# Shaping a nanobody against a putative quinol monooxygenase

A tyrosine sits on a strand of the target, next to a tryptophan, offering a binder both an aromatic ring and backbone hydrogen-bonding groups. Nearby helices add a mixture of nonpolar and charged side chains. This site belongs to a putative quinol monooxygenase from Sphingomonadaceae, and the binder is a nanobody.

Target sequence: MPDLQHGSIATLIEFTVDVARLDEFLAYMAEVAPGTRSFAGNLGFWTYADPENPAHVVHHVAWDSLASQLRYMEWRESTGVFDMIRSFIIEGPQLTYWQLTDIY

Starting nanobody: QVQLVESGGGLVQAGGSLRLSCAASGFKANRIIFYWYRQAPGKEREWVAAILSNSVFTEYADSVKGRFTISRDNAKNTVYLQMNSLKPEDTAVYYCYVYDFRRYWGQGTQVTVSA

Here is the predicted structure of the unmutated complex.
């Protein structure tokens, strides 16, 4: 059983992408998402879509620490991946942080 | 509009203490990670501490562990950095920082630690 540290964190990001570019967005995510899951400190990456609007999505990323999450965000900013992701967004994002307290 | 305003910097002798404040507006404080960074003359900005929650959700750079304590008062939307056992190497401009898929920096507050 993994030993969750007190600083483990879940990031939830809700946004809507341009529906005309949804297929392009999904293809880009398939290209870059493995890098998220393999980044040091990643505990998981799940994506969700509104069943009534597939362009309205939630990304759920879990990290073992605030420092790991910060290093990841700095990396994605420096490589331009987050600039590309922002270019698809027409509404949001709404970003919230939650303590990851337990796994059942 | 998002604003971060640091205060509490000053001149202090080595071994002394100082408390920095960061007043935040335009954020929902209980859902945002606040960071402290610092930048010494001729150096790049470096991460110092982060907080989401006072009790269990704080982290520190190795260089400040055991000496610095980050805390927050959500009612005042304010983040603090208590700096104890200060060293000349802690001399820097200290910045409050928030990341909300955009980078938000305060203007900074100078801390000077004399030998």
């Amino acid at each position: 059983m993994p030993d969750l540290q007190h600083g483990s964190i879940a990031t939830l990001i809700e946004f809507t992408v341009d529906v005309a570019r949804l297929d392009e967005f999904l293809a880009y995510m398939a290209e870059v998402a493995p890098g998220t899951r393999s980044f040091a400190g990643n505990l998981g990456f799940w994506t969700y879509a509104d069943p009534e609007n597939p362009a309205h999505v939630v990304h759920h990323v879990a990290w073992d620490s605030l420092a790991s999450q910060l290093r990841y965000m700095e990396w994605r900013e420096s490589t331009g991946v987050f600039d590309m992701i922002r270019s698809f967004i027409i509404e949001g994002p709404q970003l919230t942080y939650w303590q990851l307290t337990d796994i059942y | 509009q998002v604003q971060l305003v640091e205060s509490g910097g000053g001149l202090v002798q080595a071994g002394g203490s100082l408390r920095l404040s960061c007043a935040a507006s335009g954020f929902k404080a209980n859902r945002i990670i606040f960071y402290w960074y610092r930048q010494a003359p001729g150096k790049e900005r470096e991460w110092v501490a982060a907080i989401l929650s006072n009790s269990v959700f704080t982290e520190y750079a190795d260089s400040v562990k055991g000496r610095f304590t980050i805390s927050r008062d959500n009612a005042k939307n304010t983040v603090y950095l208590q700096m104890n056992s200060l060293k000349p190497e802690d001399t820097a401009v200290y910045y409050c920082y928030v990341y909300d898929f955009r980078r938000y920096w305060g203007q900074g507050t100078q801390v000077t630690v004399s030998a």

Every structure and binding effect described here is computed rather than measured. Residues are numbered sequentially along each chain, not by an antibody scheme. Each step is compared with the working design, the best one so far.

## Step 1: E to V at position 59, F to D at position 101

What happens when CDR2 loses an acid and CDR3 gains one?

Result: Predicted affinity is far lower, and the starting design stays. Binder E59 originally hydrogen-bonds to the backbone of target L66 and A67, while binder F101 rests against target F82, R86 and P93. The variant cannot be placed reliably. Valine's side chain cannot make those bonds, and aspartate puts charge among largely nonpolar neighbours, so either change could be responsible.

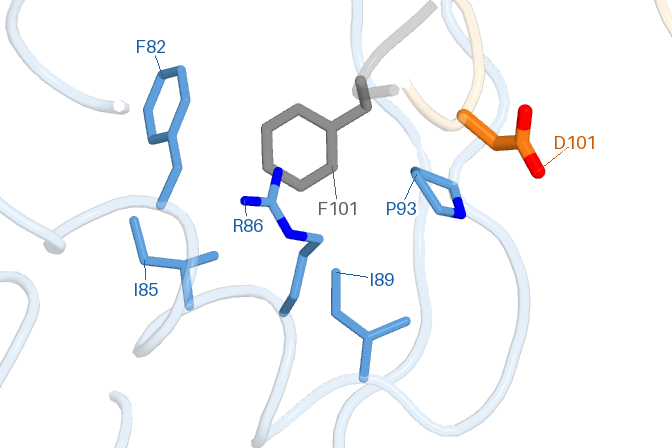
F to D at position 101, laid onto the earlier pose, with the old side chain gray, the new one orange and target F82, I85, R86, I89 and P93 blue. The close-ups each come from a single predicted structure, whose polar contacts are dashed; the text counts only contacts that most of the models share.

## Step 2: R to T at position 31, I to T at position 33, F to I at position 57, Y to F at position 99

How do smaller side chains across all three loops fare?

Result: The variant ranks lower and is set aside. Binder T31 gives up target T96 and W98, and binder positions 33 and 57 both lose target I9 and L66. Lacking a hydroxyl, binder F99 still meets target M73 and F82 but no longer hydrogen-bonds to E77. The nanobody shifts, and its R103 gains a salt bridge with target E77, apparently too little to compensate.

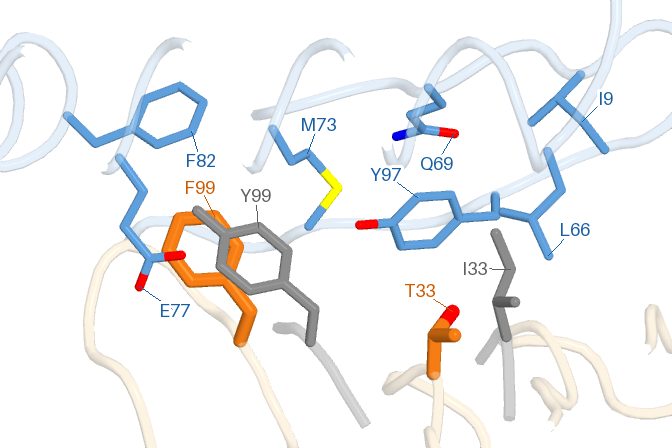
Y to F at position 99 and I to T at position 33, with target I9, L66, M73, E77, F82 and Y97.

## Step 3: I to W at position 33, R to V at position 103

What follows from more bulk in CDR1 and less in CDR3?

Result: The pair is predicted to diminish binding sharply and is dropped. In the working design, binder I33 fits against target I9, L66 and Y97, and binder R103 lies against target E77. No dependable pose emerges for the variant. Tryptophan may overcrowd its space, while valine removes a positive charge beside an acid.

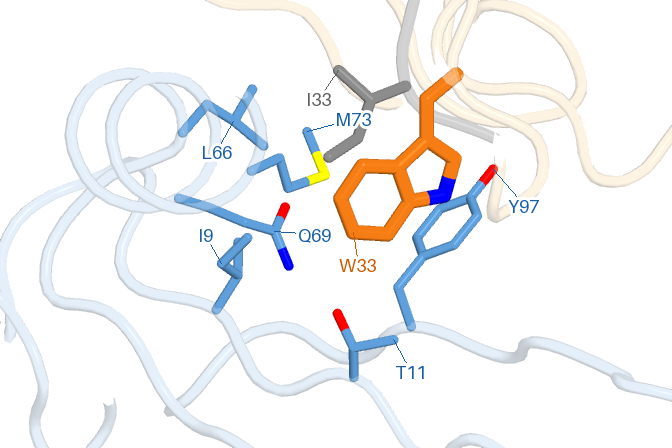
I to W at position 33, among target I9, T11, L66, Q69, M73 and Y97.

## Step 4: I to V at position 33, N to S at position 54

What do two modest trims do?

Result: Predicted affinity is higher, and both changes enter the working design. Binder V33 keeps target L66 and Y97 but no longer reaches I9. Binder position 54 has no lasting contact before or after. The contacts do not explain the gain, and neither change can take sole credit.

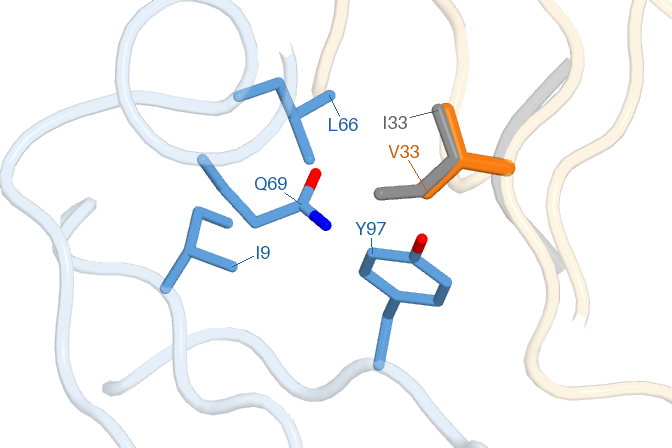
I to V at position 33, beside target I9, L66, Q69 and Y97.

## Step 5: Y to W at position 35, A to L at position 50, Y to L at position 99, F to Y at position 101

How does the site respond when rings and bulk are redistributed?

Result: The predicted effect is strongly negative, so nothing is kept. Beforehand, binder Y35 and Y99 hydrogen-bond to target Q69 and E77 respectively, binder A50 touches target L66, and binder F101 nestles among target F82, I85, R86 and P93. The variant's placement is uncertain, leaving lost hydrogen bonds and crowding as plausible but unseparated causes.

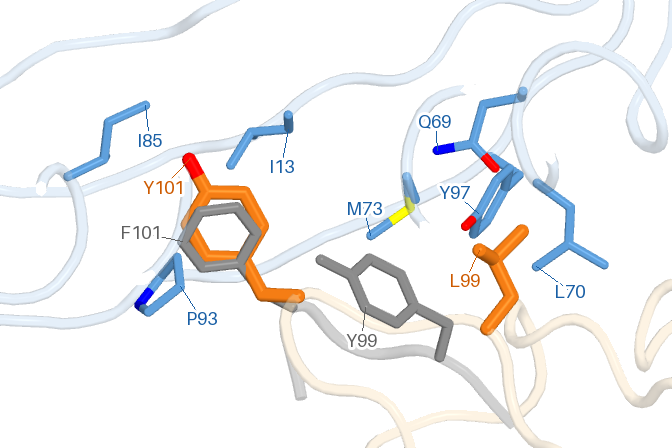
F to Y at position 101 and Y to L at position 99, with target I13, M73, I85, P93 and Y97.

## Step 6: R to W at position 31, F to M at position 57

What if CDR1 gains an aromatic residue while CDR2 loses one?

Result: Predicted affinity is essentially unchanged, and the working design stands. Binder W31, like the arginine, lies against target T96 and W98 and shares a backbone hydrogen bond with target Y97, a bond that needs no particular side chain. Binder M57 retains target G7, I9 and Q99 but loses L66. Most contacts survive, which fits the neutral outcome.

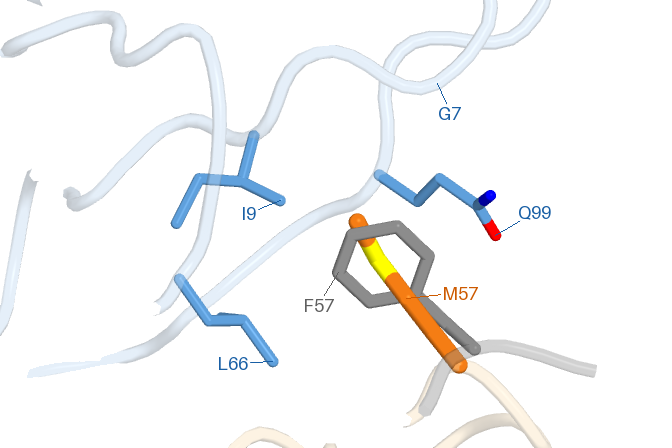
F to M at position 57, near target G7, I9, L66 and Q99.

## Step 7: R to Y at position 31, V to I at position 33, L to I at position 52, F to I at position 101

Where do a tyrosine and three isoleucines leave the design?

Result: It ranks far lower, and the changes are discarded. Binder positions 31, 33 and 52 all previously meet target Y97, but the variant yields no trustworthy arrangement. Isoleucine at binder position 101 may fail to cover target F82, I85 and P93 as the flat ring does, though the other changes could contribute.

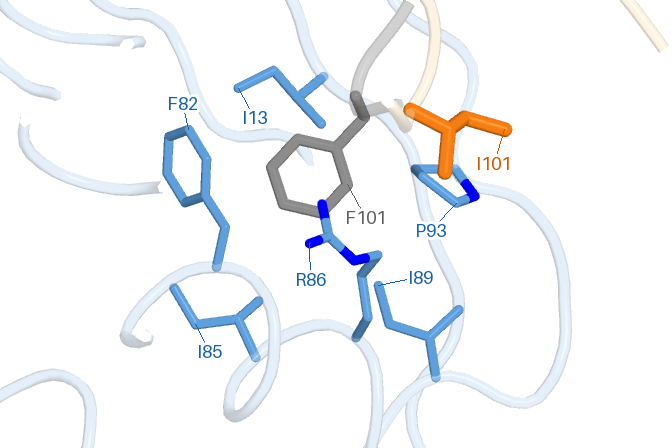
F to I at position 101, with target I13, F82, I85, R86, I89 and P93.

## Step 8: L to D at position 52, E to S at position 59, Y to L at position 99, R to Y at position 103

What comes of rearranging charge across CDR2 and CDR3?

Result: Predicted affinity is much lower, and none of this carries forward. The new contacts cannot be read with confidence. Aspartate replaces a leucine that leans on target Y97, serine may be too short to reach the backbone of target L66 and A67, and both binder partners of target E77 are replaced. Any of these could matter.

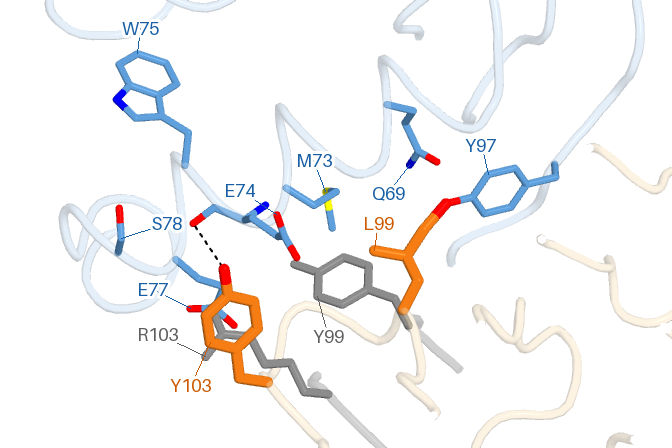
Y to L at position 99 and R to Y at position 103, with target M73, E74, E77, S78 and Y97.

## Step 9: F to H at position 57

How does a smaller, polar ring compare with phenylalanine?

Result: The change is predicted to boost binding and joins the working design. Binder H57 loses target G7, stays against I9 and L66, and now hydrogen-bonds to Q99. Histidine probably suits this mixed surface because it offers a flat face to the nonpolar residues and a ring nitrogen to the glutamine.

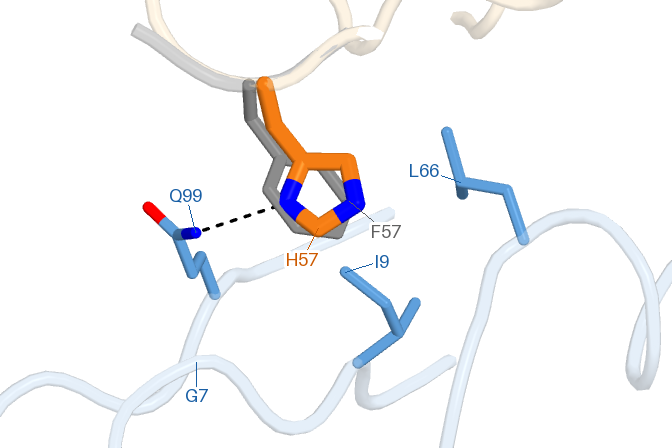
F to H at position 57, near target G7, I9, L66 and Q99.

## Step 10: L to I at position 52

Does it matter where a side chain branches?

Result: The predicted effect is negative, so leucine stays. Binder L52 contacts target Y97, whereas I52 meets target L66 instead. Elsewhere, binder F101 loses target I13. The two isomers are alike in size and chemistry, which suggests that leucine's shape fits better here.

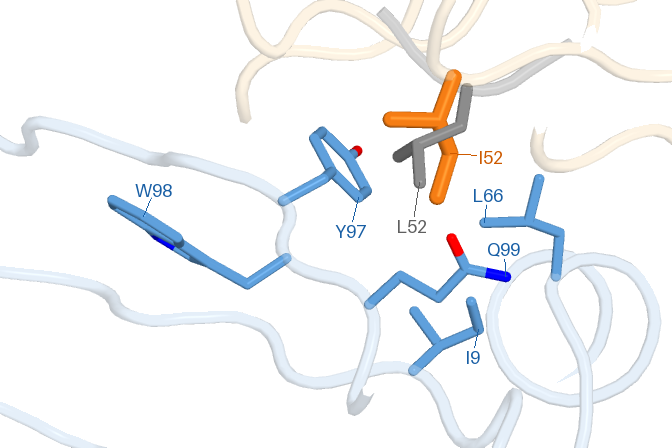
L to I at position 52, with target I9, L66, Y97, W98 and Q99.

## Step 11: K to T at position 28

What does removing a positive charge from CDR1 do?

Result: The variant ranks about level and is not adopted. Neither lysine nor threonine makes lasting contact with the target, which probably explains the indifference.

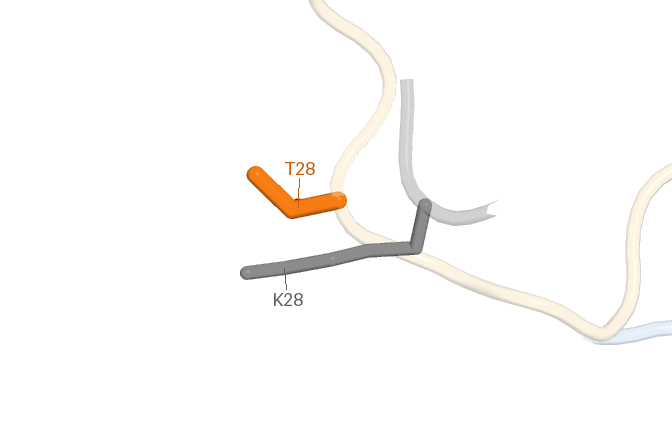
K to T at position 28, with no target residue close enough to draw.

## Step 12: L to I at position 52, Y to L at position 97

What if that isoleucine comes with a change to the binder's own Y97?

Result: The pair is predicted to diminish binding greatly and is rejected. Binder I52 touches both target L66 and Y97 this time, while binder A50 loses target L66. In CDR3, binder Y97 rests on target L70 and hydrogen-bonds to E74, but its replacement holds neither. Since the drop exceeds that in step 10, losing this tyrosine probably adds its own cost.

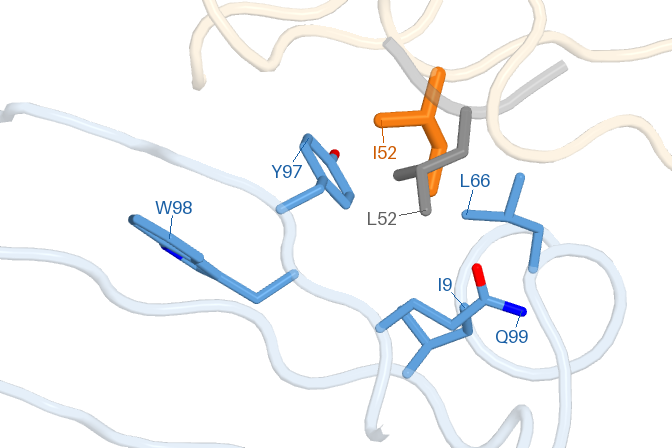
L to I at position 52 in this variant, beside target I9, L66, Y97, W98 and Q99.

## Step 13: D to L at position 100

How does a nonpolar residue fare in place of this CDR3 acid?

Result: The predicted effect is neutral, and aspartate remains. Either side chain only grazes target L95, so leucine seems to have little surface to bury. Binder Y97 picks up target M73 without evident benefit.

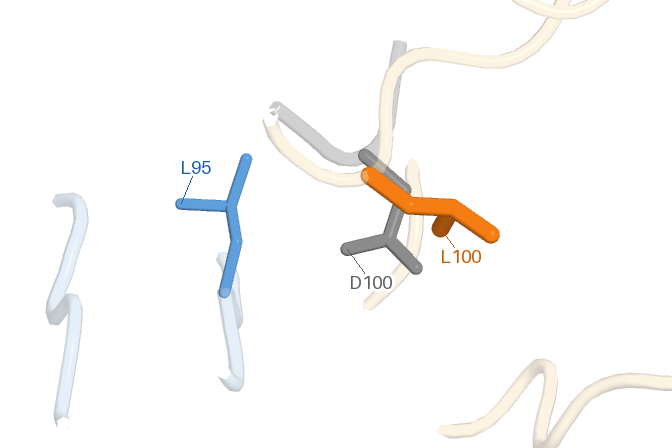
D to L at position 100, next to target L95.

## Step 14: E to F at position 59

What happens when a ring replaces the CDR2 glutamate?

Result: Predicted affinity is far lower, so glutamate is retained. Binder F59 still touches target L66 but loses S65 and the hydrogen bonds to the L66 and A67 backbone. Those two residues begin a helix, where exposed backbone NH groups typically welcome a carboxylate, and a ring cannot substitute. The disturbance seems to spread: binder Y35 loses its bond to target Q69, and framework Y37 and W47 lose target L70 and A67 respectively.

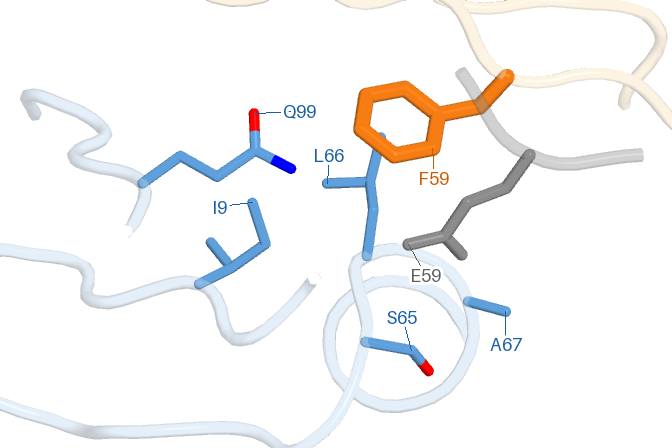
E to F at position 59, with target I9, S65, L66, A67 and Q99.

## Step 15: Y to K at position 35, E to D at position 59

How do a lysine and a shorter acid perform together?

Result: The variant ranks much lower and is left behind. Binder D59 touches target A67 but makes neither backbone hydrogen bond, suggesting that reach matters as well as charge. Binder K35 merely brushes target L70 and lacks the tyrosine's bond to Q69. Binder V33, Y37 and W47 also lose contacts, and the cost cannot be divided between the two changes.

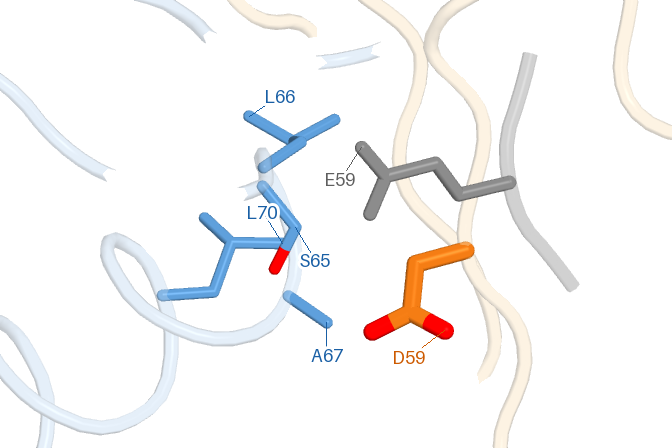
E to D at position 59, beside target S65, L66, A67 and L70.

## Step 16: R to N at position 31, I to L at position 32, S to N at position 55, V to G at position 56

What comes of changing adjacent pairs in CDR1 and CDR2?

Result: The predicted effect is positive, and all four changes are kept. In the working design, binder R31 now rests only on target T96, whereas N31 also meets W98 and restores the backbone hydrogen bond with target Y97. Binder N55 hydrogen-bonds to target Q99, where serine has no steady partner. Binder L32 stays marginal, G56 gives up a faint touch on target Q99, and binder H57 loses target I9. The added hydrogen bonds may explain the gain, but no change is tested alone.

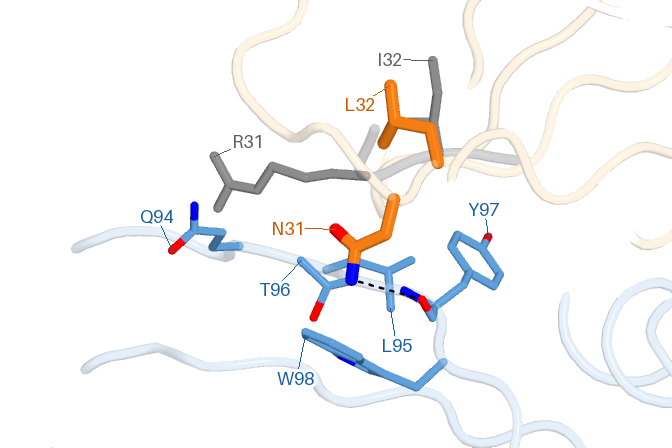
R to N at position 31 and I to L at position 32, along target Q94, L95, T96, Y97 and W98.

## The final design and what this target wants

The best design combines steps 4, 9 and 16. It ranks far higher than the start, and its interface is predicted with confidence.

Final nanobody: QVQLVESGGGLVQAGGSLRLSCAASGFKANNLVFYWYRQAPGKEREWVAAILSSNGHTEYADSVKGRFTISRDNAKNTVYLQMNSLKPEDTAVYYCYVYDFRRYWGQGTQVTVSA

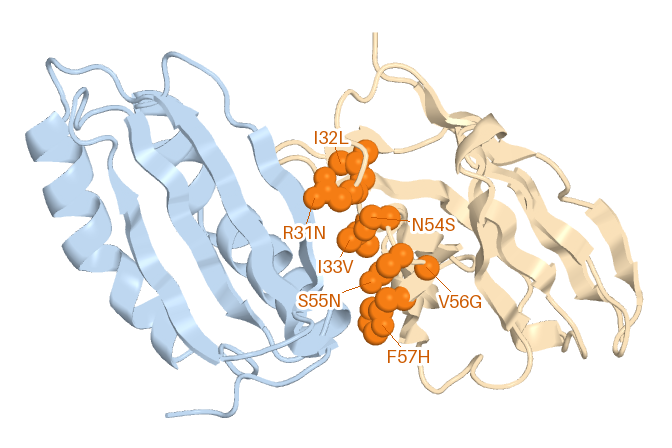
The whole final complex, with the target pale blue, the binder pale orange and side chains that differ from the start as orange spheres.

Along the target's helices, the predictions favor glutamate at binder position 59, long enough to reach the backbone of target L66 and A67. They also favor tyrosines at binder positions 35, 97 and 99, which combine packing with hydrogen bonds to target Q69, E74 and E77 respectively, and phenylalanine at 101 against target F82, I85 and P93. Support for these aromatic residues comes only from combined changes.

Near the target's strand, the predictions favor a compact valine at binder position 33 and leucine at 52, both against target Y97. Target Q99 suits polar partners: histidine at binder position 57 and possibly asparagine at 55. Binder position 31 can make its backbone bond with several different side chains.

The predictions argue against a ring at binder position 59 or isoleucine at 52. Less directly, they discourage shortening the acid at 59, placing tryptophan at 33, putting charge at 101 or stripping the interface tyrosines of their hydrogen bonds.